A nanobody against a PIN-family toxin from the DPANN group

The surface this nanobody covers is a patch of helices and loops where aromatic side chains (phenylalanines and a tryptophan) lie among lysines and arginines. It belongs to the putative toxin component of a toxin-antitoxin system, a PIN-family protein from the DPANN group.

Target sequence: MTKIKAVLDTNIILSSIFWRGKEHEVVKKGLEGDYVLVTSKDIVDEVVRTLRDKFRFPEDKIEELLALLKNFCEIITIKTRLKIVTEDPTDDKIIETAVDGNADFIVTGDKHLLKLKEHKGIKIMSSGEFLELIGR

Starting nanobody: QVQLAESGGGLVQPGGSLRLSCSASGGTDRIVYMGWYRQAPGKQRELVASIILGRFIFTNYADSVKGRFTISRDNVEKRVYLEMNNLKPEDTAVYYCNAKTLDDEYWGQGTQVTVSS

The predicted pose of the binder on its target:
Amino acid sequence: MTKIKAVLDTNIILSSIFWRGKEHEVVKKGLEGDYVLVTSKDIVDEVVRTLRDKFRFPEDKIEELLALLKNFCEIITIKTRLKIVTEDPTDDKIIETAVDGNADFIVTGDKHLLKLKEHKGIKIMSSGEFLELIGR
Amino acid sequence: QVQLAESGGGLVQPGGSLRLSCSASGGTDRIVYMGWYRQAPGKQRELVASIILGRFIFTNYADSVKGRFTISRDNVEKRVYLEMNNLKPEDTAVYYCNAKTLDDEYWGQGTQVTVSS
Repeated sequence: MTKIKAVLDTNIILSSIFWRGKEHEVVKKGLEGDYVLVTSKDIVDEVVRTLRDKFRFPEDKIEELLALLKNFCEIITIKTRLKIVTEDPTDDKIIETAVDGNADFIVTGDKHLLKLKEHKGIKIMSSGEFLELIGR
Repeated sequence: QVQLAESGGGLVQPGGSLRLSCSASGGTDRIVYMGWYRQAPGKQRELVASIILGRFIFTNYADSVKGRFTISRDNVEKRVYLEMNNLKPEDTAVYYCNAKTLDDEYWGQGTQVTVSS
């Protein structure tokens, strides 16, 4: 049986850096291999830009994060540009990553994405729901 | 909404010291960054010092204040301090507290620091 694949919303990744909550646990389990954490260059670039420019993270800490993502995540390059009906363009890259990465799930706290519940067979859920799903 | 209150500004002679304080109130659980910025007349607002709040503590300082200023936080309260030592006339400015969540940014009203003979 192949492991389930999930894409994490940018804010899940960012929140996991600052707090030891459900978002941190979701990211930790992905890095440990409990599920396949799928992400994209576009999502990674947004995380890095936010840490560097908004929060002024030290460059050596950003490089450590990049190494973790490269070593323990499936990082794809988005090839499909969807005309998506979401109200927030940043939501498009999450869905595009999930489609092109063949993800089973999208994990997000964004109410607009959560209201969709599903896109092309990809289920959309909160961090809490996802942690319950993977049984840990 | 987060609200920020600065205190501790004033008039001091060159070489003197001041300690600024910034307290945050309102929805403060999501604040991950606090910082001090300053603006002198006719100049752009510039970063003085910043601190990450959360699992990690990372500080940043403007080159002009390194070794003279120290940013710190109160572990119990959502409060940040700027200890300013060996003050120089060029440190004269309005000092603003800044706080950031993942989604939002907040500013205080500012406190005047004047370094004059």

Numbering is sequential along each chain and follows no antibody scheme. Every structure here, and every gain, loss or tie in binding, is a computed estimate rather than a measurement. Each round edits the nanobody and is judged against the running best, initially the starting design.

Round 1. I52P+L53S alters two CDR2 residues. I52 rests against the target's F18, F55 and F57, while L53 has no consistent contact. Predicted binding versus the running best: much weaker. No reliable bound arrangement emerges. Proline may distort the loop and withdraw its aromatic contacts, although the effect of the serine cannot be separated out.

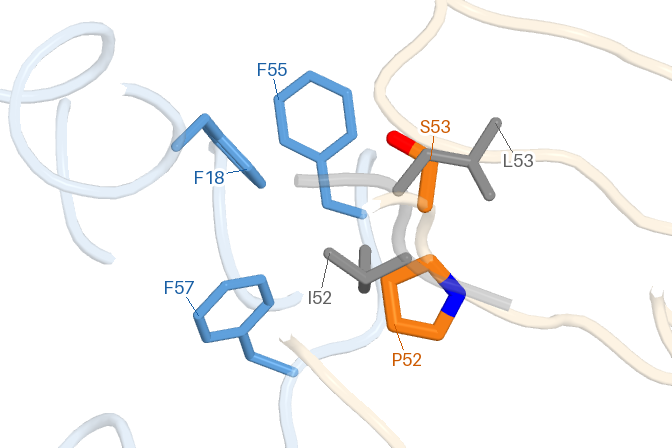
I52P+L53S beside target F18, F55 and F57, with old side chains gray, new ones orange and target residues blue. Dashes in these pictures mark polar contacts in a single prediction; the text follows the consensus of the predictions, so the two can differ.

Round 2. V32F enlarges a CDR1 residue that sits against target F18, W19 and F55. The modeled complex suggests that this greatly loosens binding relative to the running best. The nanobody again cannot be placed with confidence. Three rings already surround the valine, and there is probably no room for a fourth.

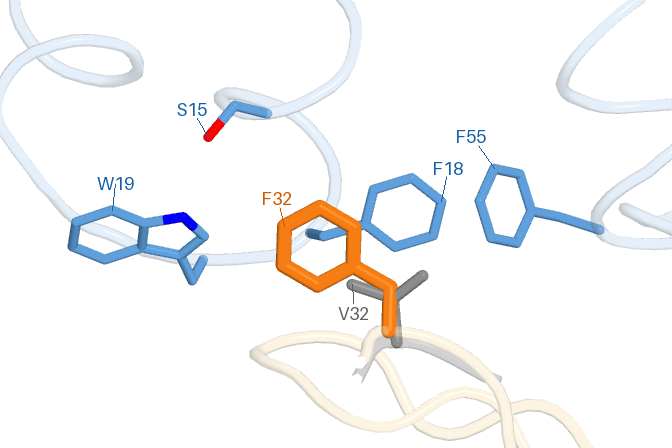
V32F with target S15, F18, W19 and F55.

Round 3. I52L moves the branch point of the side chain touching target F18, F55 and F57. The edit is predicted to render the binder neither more nor less potent, and is not kept. Leucine retains F55 and F57 but leaves F18. Nearby, binder F56 reaches target F57, and binder R55 stops packing against target R20. An aliphatic group of equal size seems to serve about as well.

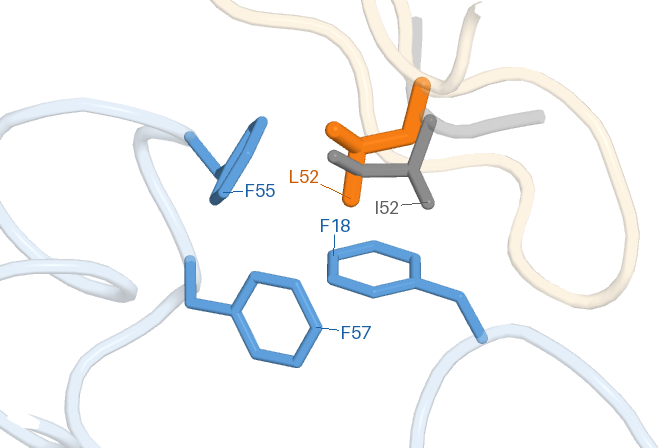
I52L with target F18, F55 and F57.

Round 4. F56L+D104E changes two peripheral residues: F56 in CDR2 grazes target I17, and D104 in CDR3 grazes target K54. Relative to the running best, the pair makes the computed interaction neither stronger nor weaker. L56 settles against I17, while the longer acid remains at the fringe of K54 without forming a salt bridge. The starting design stays in place.

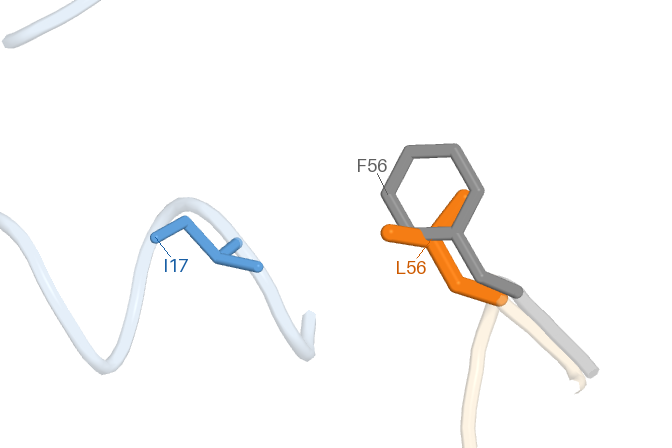
F56L with target I17.

Round 5. F58Y adds a hydroxyl to a CDR2 ring lying against target F57, P58 and K61. Predicted binding versus the running best: stronger, and the edit is carried forward. Tyrosine keeps the same three partners, while binder R30 loses its contact with target W19. A polar tip may suit a site beside a lysine, but no new hydrogen bond appears to explain the gain.

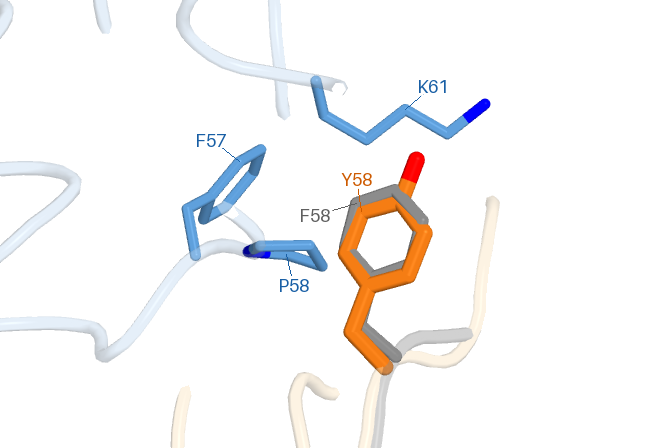
F58Y with target F57, P58 and K61.

Round 6. S50V replaces a small polar CDR2 residue that only brushes target R56. The modeling suggests that this loosens binding sharply compared with the running best, and it yields no dependable complex. A branched, nonpolar group may crowd the arginine's approach or disturb the nanobody's own packing.

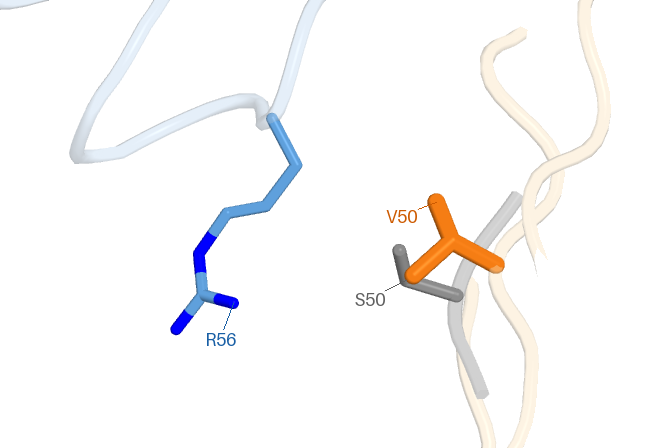
S50V with target R56.

Round 7. I52F+L102M edits both CDR2 and CDR3. I52 touches target F18, F55 and F57. L102 touches target L14, S15, F18, W19 and F55, and its backbone hydrogen-bonds to K54. The pair is expected to render the binder less potent. F52 keeps its three partners, and binder R30 regains target W19. M102 holds the backbone bond and reaches N11, but gives up W19 and F55. Losing those rings is a plausible cause, though the added bulk at 52 could also contribute.

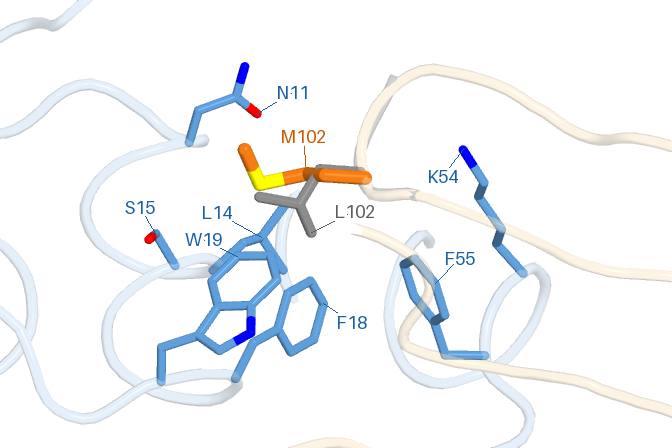
L102M with target N11, L14, S15, F18, W19, K54 and F55.

Round 8. F56L, now alone, trims the ring that grazes target I17. Relative to the running best, it makes the predicted interaction stronger and joins F58Y. The leucine has no persistent target contact in this model. Binder R30 recovers target W19 as binder R55 lets it go, so the benefit may be indirect, through the seating of the loops. The tie in round 4 included D104E and lacked F58Y, and either difference could matter.

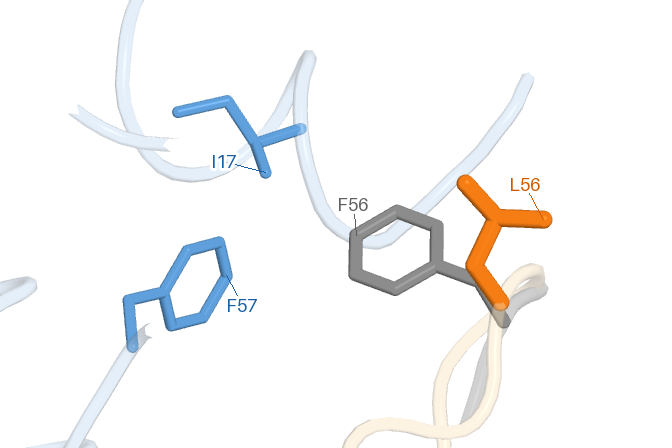
F56L with target I17 and F57.

Round 9. V32A+I57G shrinks two side chains. V32 meets target F18, W19 and F55, whereas I57 in CDR2 makes no lasting contact. Predicted binding versus the running best: stronger, so both edits are kept. Alanine still touches all three rings, and glycine stays clear of the target. Relief of crowding at 32 would agree with round 2, but glycine may instead help CDR2 bend, and the credit cannot be divided.

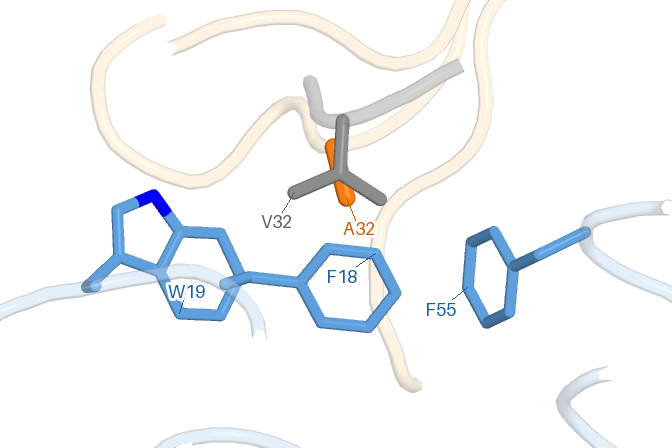
V32A with target F18, W19 and F55.

Round 10. K100I replaces a CDR3 lysine that lies along target K54 and hydrogen-bonds to its backbone. The modeled complex suggests far looser binding than for the running best. Isoleucine packs against target K54 and F55, but the hydrogen bond is gone. Binder Y33 and Y37 form new bonds to target R56, and binder R55 one to F18, while binder N60 loses its packing on R56. The lysine's amine probably anchors CDR3 in a way these additions cannot replace.

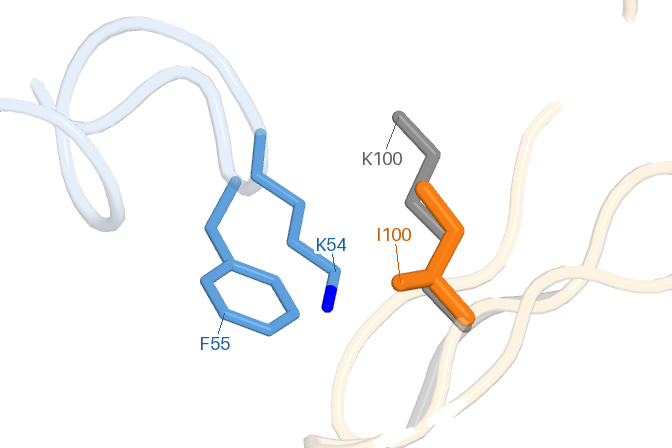
K100I with target K54 and F55.

Round 11. Y33F removes the hydroxyl from a CDR1 ring that now rests on target F55 and R56. In the prediction, this leaves the binder about as potent as before, and it is not adopted. Phenylalanine keeps both contacts, which suggests that the ring does the work.

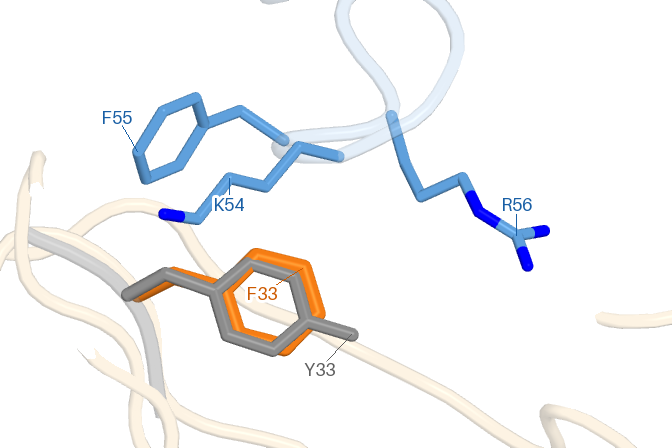
Y33F with target K54, F55 and R56.

Round 12. Y33R+Y58N replaces two rings, one against target F55 and R56, the other against target F57, P58 and K61. Relative to the running best, the modeled interaction becomes much weaker. The nanobody shifts: R33 skims target E64, N58 hydrogen-bonds to target N71, and binder I52, L56 and N60 each lose a contact. Lost ring packing, perhaps with repulsion between R33 and target R56, is the likely cause, though neither edit is isolated.

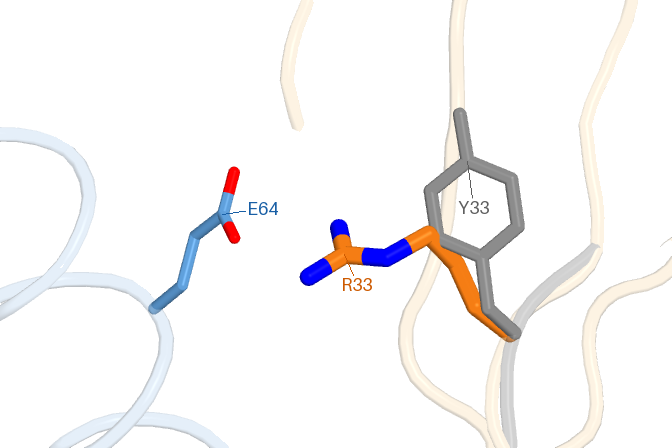
Y33R with target E64, the old binder laid onto the new pose.

Round 13. L102Q puts an amide in place of the leucine that now contacts target N11, L14, S15, F18, W19 and F55. Predicted binding versus the running best: weaker. Glutamine keeps S15 and the backbone bond to K54, and hydrogen-bonds to N11, but leaves L14 and all three rings. Binder D103 loses its own bond to N11, and binder A32 loses W19. The design apparently trades one hydrogen bond for another while giving up hydrophobic packing.

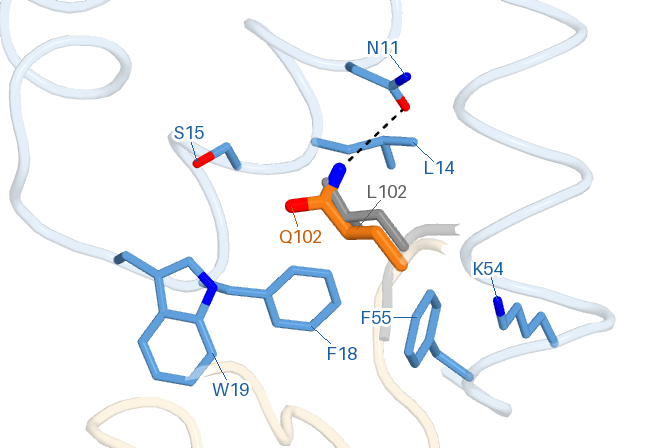
L102Q with target N11, L14, S15, F18, W19, K54 and F55.

Round 14. S50D+Y58L changes the serine at the edge of target R56 and the tyrosine on target F57, P58 and K61. The modeled complex suggests essentially unchanged binding, so the running best stands. D50 forms a salt bridge with R56, while L58 keeps P58 and K61 but loses F57. Binder R55 gains hydrogen bonds to target S16 and F18, and binder L47, I52 and L56 each shed a contact. Polar gains may offset the lost packing.

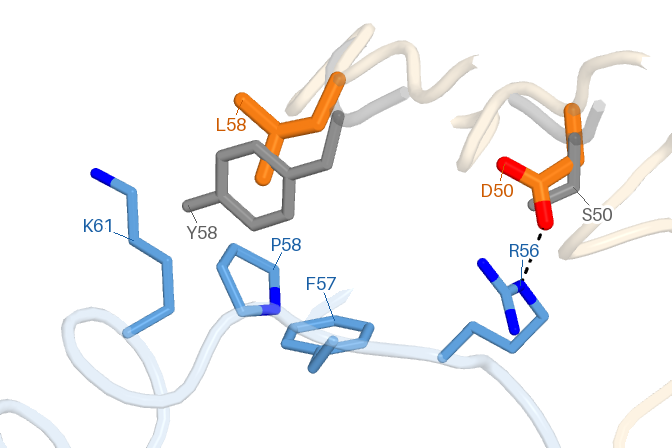
S50D+Y58L with target R56, F57, P58 and K61.

Round 15. R55W replaces a CDR2 arginine that lies against target R20, positive charge beside positive charge. The edit is predicted to render the binder less potent. Tryptophan still packs against R20, but binder N60 loses target R56 and binder D103 loses its bond to target N11. Removing the like charge does not pay here, perhaps because the rigid ring tilts the nanobody away from distant contacts.

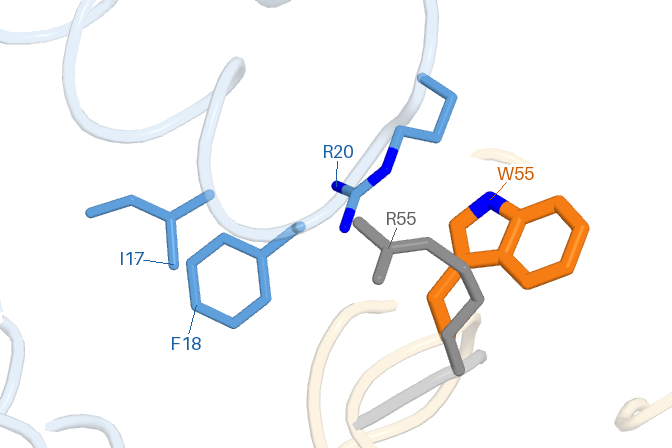
R55W with target I17, F18 and R20.

The best design overall is that of round 9, carrying V32A+F56L+I57G+F58Y. It is predicted to bind far better than the start, with a confidently modeled interface in which L56 touches target I17 and F57.

Final nanobody: QVQLAESGGGLVQPGGSLRLSCSASGGTDRIAYMGWYRQAPGKQRELVASIILGRLGYTNYADSVKGRFTISRDNVEKRVYLEMNNLKPEDTAVYYCNAKTLDDEYWGQGTQVTVSS

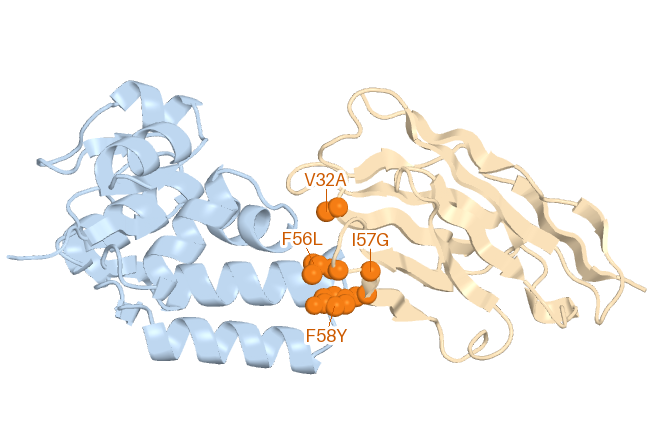
The whole final complex, with the target pale blue, the binder pale orange and side chains that differ from the start as orange spheres.

The predictions favor a close, modestly sized hydrophobic fit against the target's F18, W19, F55 and F57. On the binder, that means a small residue at 32, isoleucine or leucine at 52, and leucine at 102. They favor rings at binder 33 and 58, with tyrosine preferred at 58, and leucine at 56, with glycine at 57 supported only together with A32. Around this core, binder K100 and the backbones of T101 and L102 hold target K54, while binder D103 bonds to target N11. Binder 50 suits serine, or possibly aspartate facing target R56, and arginine at 55 is worth keeping despite its like-charged neighbor.

The models disfavor a ring at binder 32, valine at 50, isoleucine at 100, tryptophan at 55 and a polar side chain at 102. Proline or phenylalanine at 52, methionine at 102 and polar replacements for the rings at 33 and 58 are also suspect, although each is tried only as part of a pair.